# Editing a minibinder against a bacterial HigA2-like protein

The target is a bacterial HigA2-like helix-turn-helix domain-containing protein.

Target sequence: MTRQRFSSVWDAISDTPQEAENMKARAVLMRAINDRLDEFDWSQSTAGANLGLTQPRVSDLRRGKLGKFSLDALMDIAKKVGLTVELKITVDEKCGA

Starting binder: GNFDELEKEFEEVKKKLNNIKKMSEKDQLKLIKKYLKLLLIVGDPKDIPKQLESLMKKAKDMSKPVQEFLEDFFEALPKEFGFFPFSFSINQ

Computed backbone of the complex, before any changes:
């Protein structure tokens, strides 16, 4: 078997393409949210107040614990840190082949 | 809800790693993919590098193709967002 390089770890380990795409989206949002939080330089207490999250939940967010946050939750947090999410949808002409 | 179930599954997969040498190459790859997925989903990101180092120490008990898969996976992690243990900061 030819050795394959991965553009994303999620393609390598996910059971389905749908799972891989969901995790990629969560990973992208988590990174963008944390980049914004780095700019604000809030304490965990201030971040919790501004995001409507408990301090342990802020800690999970800052540590990048993807399993603790659904895509919906990350979208809500993204809005609160001033991110605008635009979706680009493309057609996979090889789908189902 | 499902997070607790995934954590239980993660502990079960970790136990199976102790017998990885006895598995076929195909079963080794399945177990490793499942372990890595659960590690990224339920694991504490700060502990991931230590857990990957521990896994790599067991790599000699795996077939060569599985070892190569692990090396490729490990090479891809930093590009995926800085899964490095001490930095989510800007990688300038």
């Amino acid at each position: 078997m030819t050795r394959q390089r991965f553009s994303s770890v999620w393609d390598a380990i996910s059971d389905t393409p749908q799972e891989a795409e969901n995790m990629k989206a969560r990973a992208v949002l988590m990174r963008a949210i944390n980049d914004r939080l780095d700019e604000f330089d809030w304490s965990q207490s201030t971040a919790g107040a501004n995001l409507g999250l408990t301090q342990p939940r802020v800690s999970d967010l800052r540590r990048g614990k993807l399993g603790k946050f659904s895509l919906d939750a990350l979208m809500d947090i993204a809005k609160k840190v001033g991110l605008t999410v635009e979706l680009k949808i493309t057609v996979d002409e090889k789908c189902g082949a | 809800g499902n997070f607790d179930e995934l954590e239980k599954e993660f502990e079960e997969v970790k136990k199976k790693l102790n017998n990885i040498k006895k598995m076929s190459e195909k079963d080794q790859l399945k177990l490793i993919k499942k372990y890595l997925k659960l590690l990224l989903i339920v694991g504490d990101p700060k502990d991931i590098p230590k857990q990957l180092e521990s896994l790599m120490k067991k790599a000699k008990d795996m077939s060569k193709p599985v070892q190569e898969f692990l090396e490729d996976f490990f090479e891809a992690l930093p590009k995926e967002f800085g899964f490095f243990p001490f930095s989510f900061s800007i990688n300038q």

All structures and outcomes here are computed predictions rather than measurements, and real binding may differ.

## 1. K15E/F88Y

Binder K15, in helix 1, and F88, in a loop, make no lasting contact with the target. What does K15E/F88Y do?

Prediction: Predicted binding is essentially unchanged. Neither new side chain engages the target, which probably explains the result, although binder F81 now meets target W10. The starting binder remains the working design.

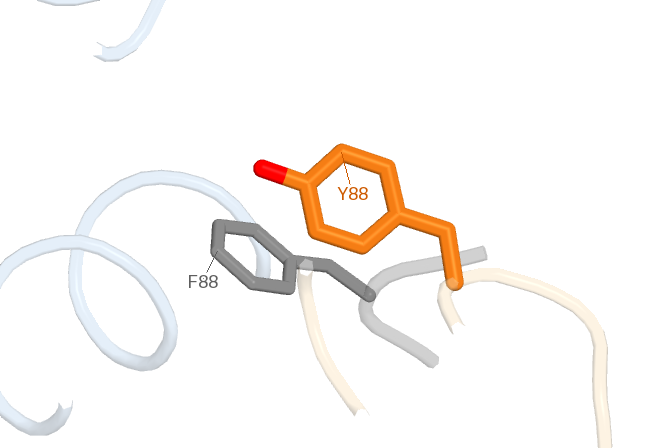
F88Y, with the old binder overlaid on the new pose and no target residue near enough to draw; close-ups show old side chains in gray, new ones in orange and target residues in blue. In every panel, a dashed line is a polar contact in that particular model; the text follows the consensus of the predictions, so the two can differ.

## 2. E71I/N91Y

Neither E71, in binder helix 4, nor loop residue N91 consistently reaches the target. Does making them more hydrophobic with E71I/N91Y matter?

Prediction: The calculation has no clear preference, and the edits are dropped. I71 only brushes target R3, and Y91 finds no partner. Binder D72 gains contact with target Q4, including a hydrogen bond to its backbone, without evident benefit.

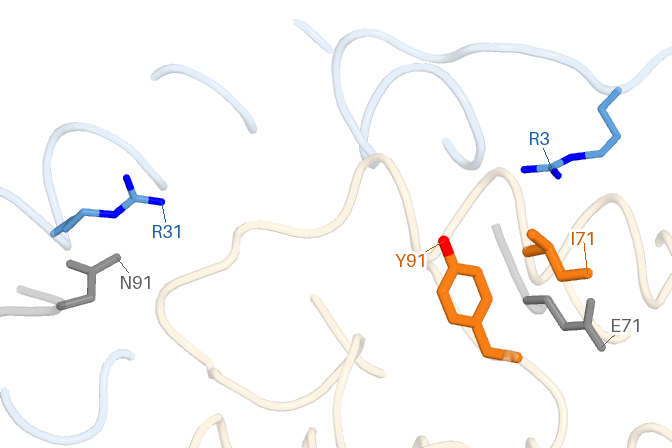
E71I/N91Y with target R3 and R31.

## 3. I41M/E68V/E80D

In binder helix 2, I41 rests against target W10 and shares a backbone hydrogen bond with target G67. In helix 4, E68 contacts target R3, while E80 lies against target S8, V9 and W10 and hydrogen-bonds to S8. How does I41M/E68V/E80D fare?

Prediction: Predicted binding is much stronger, and this variant becomes the working design. The binder repositions, and M41 keeps the old contacts while reaching target M23 and G67 and adding a backbone hydrogen bond with L66. V68 still meets target R3. D80 leaves target W10 but keeps the S8 hydrogen bond and adds one to the V9 backbone. Binder D72 also bonds to the backbone of target Q4.

Flexible methionine may fit the W10 and M23 surface better than branched isoleucine, and the shorter aspartate seems well placed to cap the target helix beginning at V9. No edit can be credited alone.

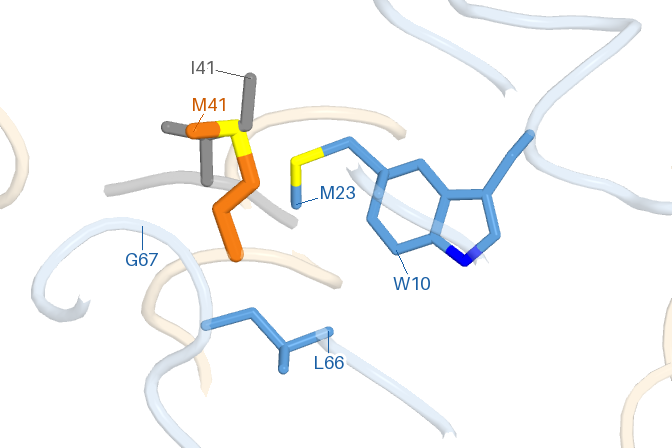
I41M with target W10, M23, L66 and G67.

## 4. F3L/F84W

F3, in binder helix 1, leans on target K68, while loop residue F84 has no regular target partner. What follows from F3L/F84W?

Prediction: The variant is a comparable predicted binder and is not kept. Despite a changed pose, L3 still meets target K68, and W84 stays unengaged. The K68 contact apparently does not need an aromatic ring.

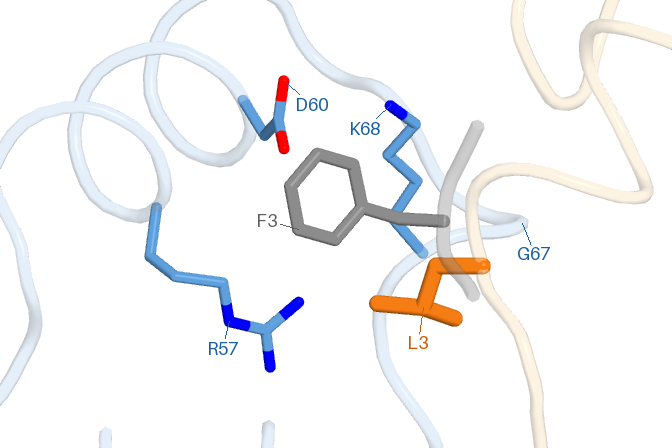
F3L with target R57, D60, G67 and K68.

## 5. K37R/F69N/F83L

K37, in binder helix 2, touches target I13 and forms salt bridges with target D15 and E19. F69, in helix 4, contacts target F6 and A12, and loop residue F83 contacts target A27 and V28. What happens with K37R/F69N/F83L?

Prediction: The calculation strongly disfavors this variant, so the working design stands. The binder cannot be placed reliably, leaving its new contacts unknown. Putting polar asparagine against a hydrophobic patch is a plausible cause, but the other edits may contribute.

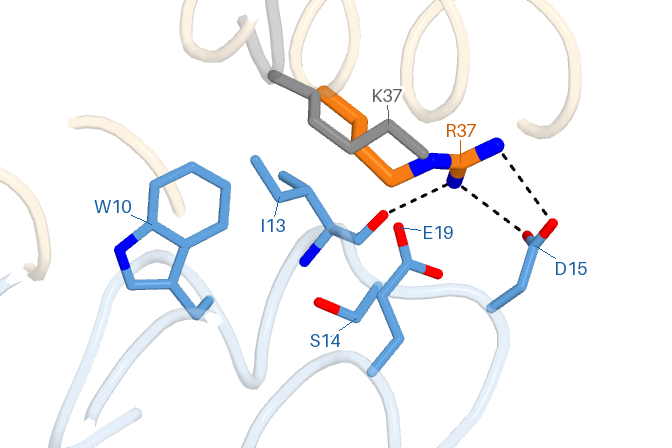
K37R with target W10, I13, S14, D15 and E19.

## 6. G43E/P65Y/D72W

Binder loop residue G43 grazes target R63. In helix 4, P65 contacts target M1, and D72 lies against target R3, Q4 and F6, with a salt bridge to R3 and a hydrogen bond to the Q4 backbone. What is the effect of G43E/P65Y/D72W?

Prediction: Predicted binding is weaker, and the edits are discarded. In an altered pose, E43 and Y65 do not engage, and W72 trades the polar bonds for contact with target F6, V9 and A12. Binder V68 and E71 lose target R3, and binder F69 loses target F6, though binder K33 gains target I13. The bulky indole may disrupt the hold on the target's N-terminal segment.

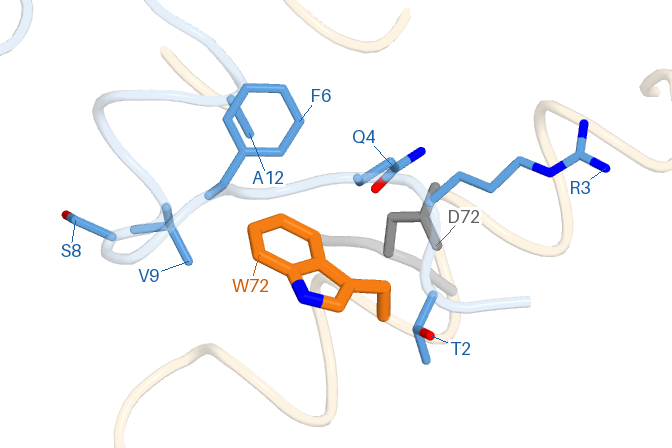
D72W with target T2, R3, Q4, F6, S8, V9 and A12.

## 7. L6R/D80E/F84I

L6, in binder helix 1, contacts target G67. Binder D80 hydrogen-bonds to target S8 and the V9 backbone, while binder F84 is unengaged. How does L6R/D80E/F84I compare?

Prediction: This is a far poorer predicted binder and is set aside. The binder moves, R6 loses target G67, and I84 makes no lasting contact. E80 hydrogen-bonds to target S8 and W10 but not to the V9 backbone. That fits a preference for the shorter acid at position 80, although losing the leucine could matter as much.

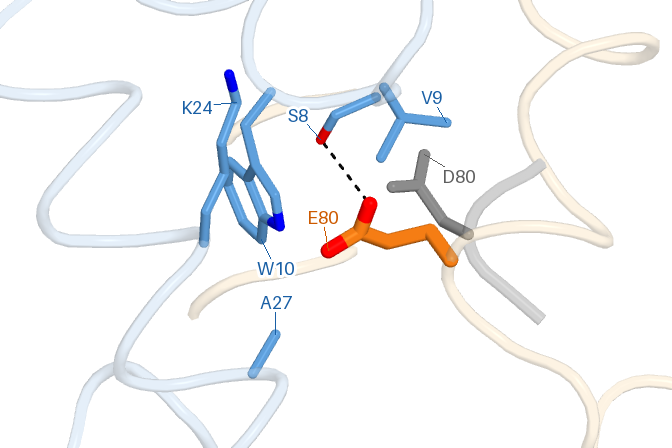
D80E with target S8, V9, W10, K24 and A27.

## 8. V68T/F83Y

Binder V68 sits against target R3, and binder F83 against target A27 and V28. What comes of introducing hydroxyl groups with V68T/F83Y?

Prediction: Predicted binding stays about level, and the working design is retained. With the binder reseated, T68 contacts target M1 and R3, Y83 disengages, and the backbone of binder D80 hydrogen-bonds to target R31. The contacts of F83 may be dispensable, or the gains may offset their loss.

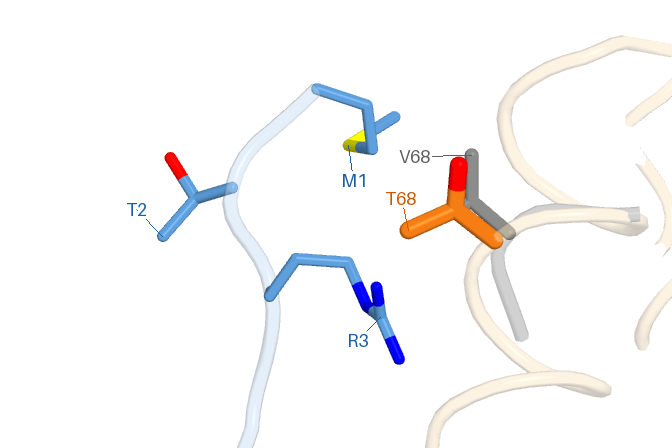
V68T with target M1, T2 and R3.

## 9. L40I/F84L

L40, in binder helix 2, nestles against target V9 and W10, whereas binder F84 has no stable partner. What does the conservative pair L40I/F84L do?

Prediction: The variant is disfavored by the calculation and dropped. The pose changes, with I40 keeping target W10 but losing V9, and L84 still unengaged. Isoleucine branches closer to the backbone than leucine, which may keep it from spanning this hydrophobic surface.

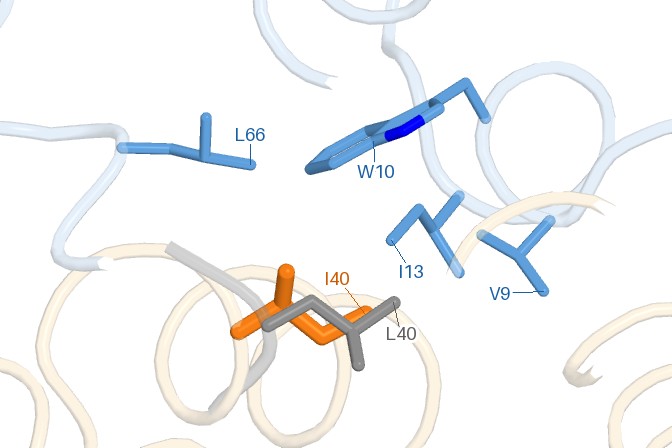
L40I with target V9, W10, I13 and L66.

## 10. M41F/D80S/F83K

Binder M41 contacts target W10, M23 and G67, with backbone hydrogen bonds to L66 and G67. Binder D80 bonds to target S8 and V9, and binder F83 touches target A27 and V28. Where does M41F/D80S/F83K lead?

Prediction: Much weaker predicted binding rules the variant out. In a different pose, F41 loses target W10 and the backbone bond with L66. S80 preserves the aspartate's contacts, while K83 exchanges hydrophobic contacts for a salt bridge with target D35. A rigid ring may fit poorly at position 41, though the charge changes at 80 and 83 could also count.

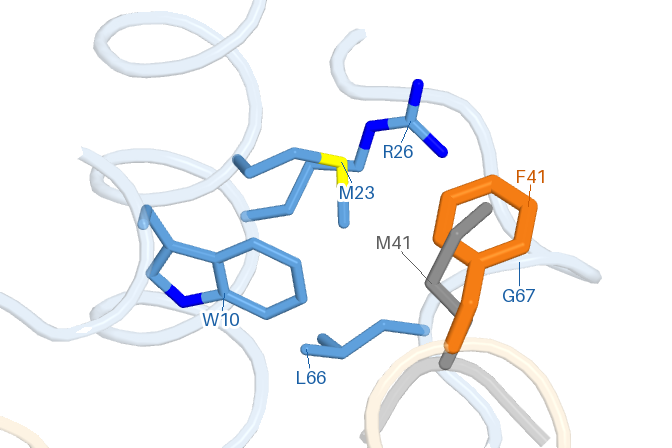
M41F with target W10, M23, R26, L66 and G67.

## 11. M41Q/E71D/F83M

Binder M41 lies against target W10, M23 and G67, binder E71 now forms a salt bridge with target R3, and binder F83 meets target A27 and V28. How does M41Q/E71D/F83M perform?

Prediction: It is neither favored nor disfavored by the calculation, and is not adopted. Q41 reproduces methionine's contacts and backbone bonds, D71 only skims target R3, and M83 retains target A27. Glutamine is polar but similarly long and flexible, suggesting that shape matters more than hydrophobicity at position 41.

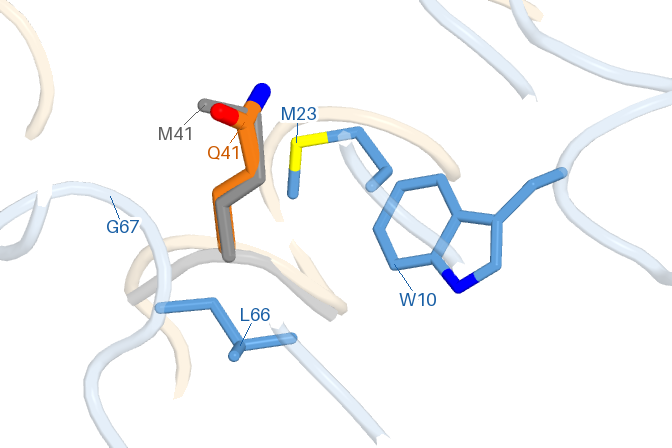
M41Q with target W10, M23, L66 and G67.

## 12. D47E/E71I

D47, in binder helix 3, has no persistent target contact, and binder E71 pairs with target R3. What results from D47E/E71I?

Prediction: The variant is a better predicted binder and becomes the working design. E47 remains unengaged, and I71 gives up the salt bridge for a glancing contact with target R3. These contacts do not explain the gain. E71I also appears in variant 2 without benefit, so its accompanying edit or the surrounding sequence may matter.

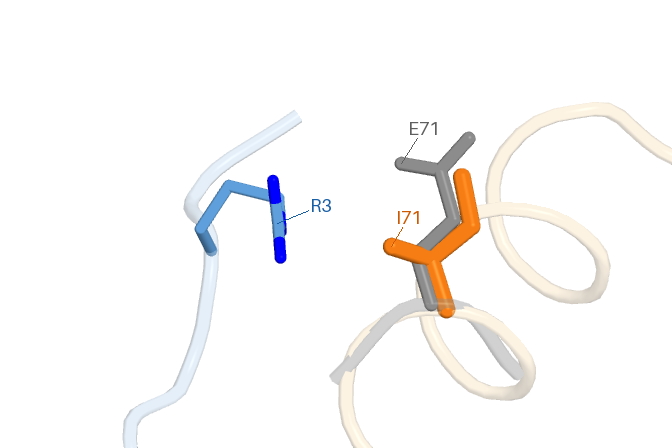
E71I with target R3.

## 13. L36V/L77M

L36, in binder helix 2, contacts target I13, and L77, in helix 4, contacts target V9. What happens when L36V/L77M substitutes other hydrophobic residues?

Prediction: Predicted binding is far weaker, so both leucines stay. V36 hardly reaches target I13, while M77 still meets target V9. Binder F69 loses target F6 and gains I13, and binder D44 forms a salt bridge with target R63. This hydrophobic patch probably demands a close fit, which either edit could disturb.

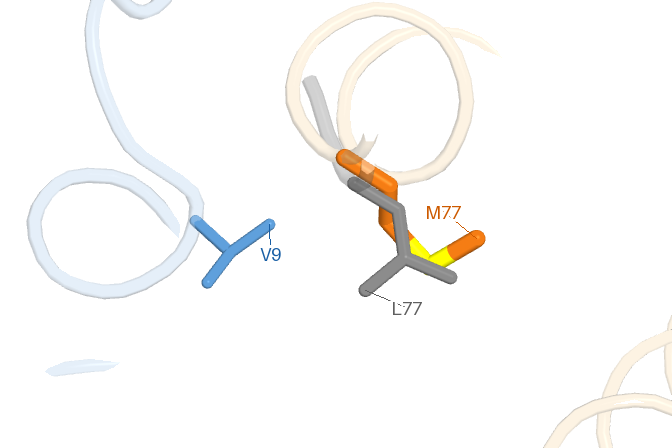
L77M with target V9.

## 14. K33N/E75D

K33, in binder helix 2, lightly touches target A12 and I13, and E75, in helix 4, forms a salt bridge with target R3. What does shortening both with K33N/E75D do?

Prediction: The result is a much poorer predicted binder, and neither edit is kept. N33 and D75 retain the old contacts. Elsewhere, binder E7 loses its salt bridge with target K68, and binder D44 gains one with target R63. The contacts offer no clear reason for so large a drop.

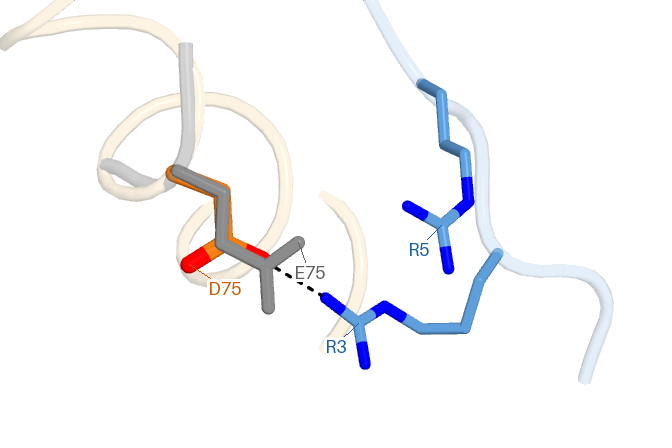
E75D with target R3 and R5.

## 15. P49S/P65G

P49, in binder helix 3, has no regular target partner, while P65, in helix 4, rests on target M1. How does replacing these prolines with P49S/P65G turn out?

Prediction: The calculation favors this variant, which becomes the working design. S49 stays unengaged, and G65 only grazes target M1. Binder F3 gains target K65, and binder D44 settles against target R63 with a salt bridge. Binder P45 loses target R63, and binder E7 its bridge to target K68. Removing the prolines may let the helices adjust. The D44 bridge is unlikely to be the whole reason, since variants 13 and 14 also form it.

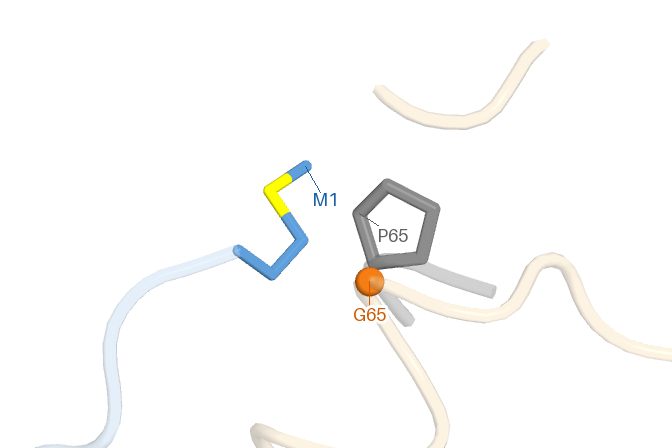
P65G with target M1.

## 16. K37R/A76S

Binder K37 lies against target I13 and E19 and forms salt bridges with D15 and E19. A76, in binder helix 4, contacts target F6. What does K37R/A76S change?

Prediction: Predicted binding is weaker, and the working design stands. R37 keeps the salt bridges and adds a hydrogen bond to the backbone of target I13, but no longer lies against E19. S76 only brushes target F6 and V9, and binder K79 loses target S7. Serine may be too polar for this spot, although arginine, also present in variant 5, could share the blame.

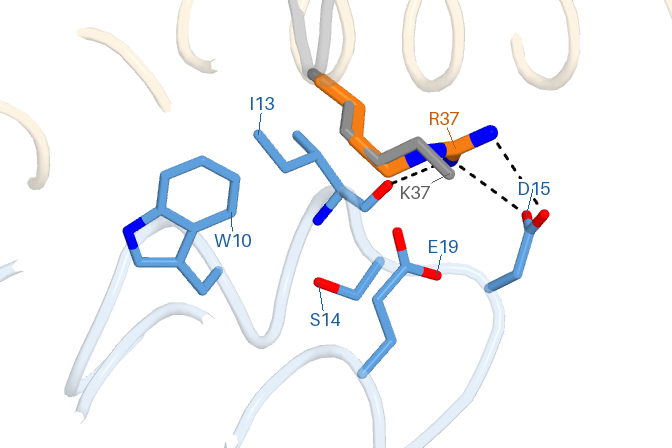
K37R with target W10, I13, S14, D15 and E19.

## The final design

The best design is variant 15, which carries I41M/D47E/P49S/P65G/E68V/E71I/E80D. It is a far better predicted binder than the start, and its interface is modelled with confidence.

Final binder: GNFDELEKEFEEVKKKLNNIKKMSEKDQLKLIKKYLKLLLMVGDPKEISKQLESLMKKAKDMSKGVQVFLIDFFEALPKDFGFFPFSFSINQ

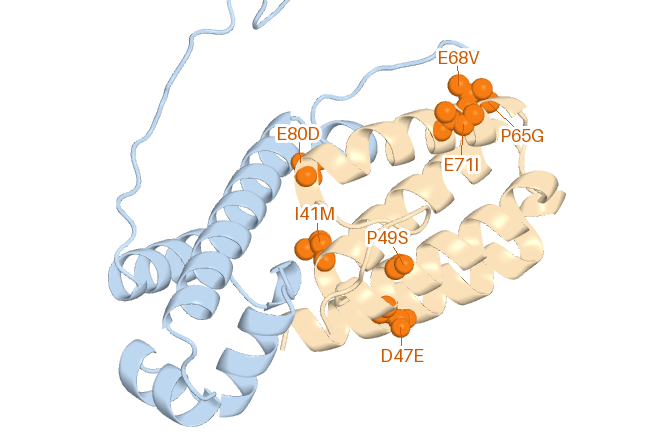
The final complex, with the target in pale blue, the binder in pale orange and side chains that differ from the start as orange spheres.

## What this target wants from a binder

The predictions favor closely fitted hydrophobic side chains over target F6, V9, W10, A12 and I13, supplied by binder L36, L40, F69, F73, A76 and L77. At binder position 41, they favor a long, flexible residue that reaches target W10 and M23 while its backbone bonds to G67. Methionine serves, and glutamine appears tolerated.

Charged residues border this patch in the favored design. Binder D80 hydrogen-bonds to target S8 and V9, and binder K37 pairs with target D15 and E19. Binder D72 and E75 hold the target's basic N-terminal segment, and binder D44 pairs with target R63. Binder positions 3, 68, 71 and 83 appear more forgiving.

Because the edits come in groups, the cautions are inferences. The predictions argue against branching near the backbone at binder positions 36 and 40, aromatic bulk at 41 and 72, and polar residues at 6, 69 and 76. They also discourage replacing D80, using arginine at 37, or shortening K33 and E75 together.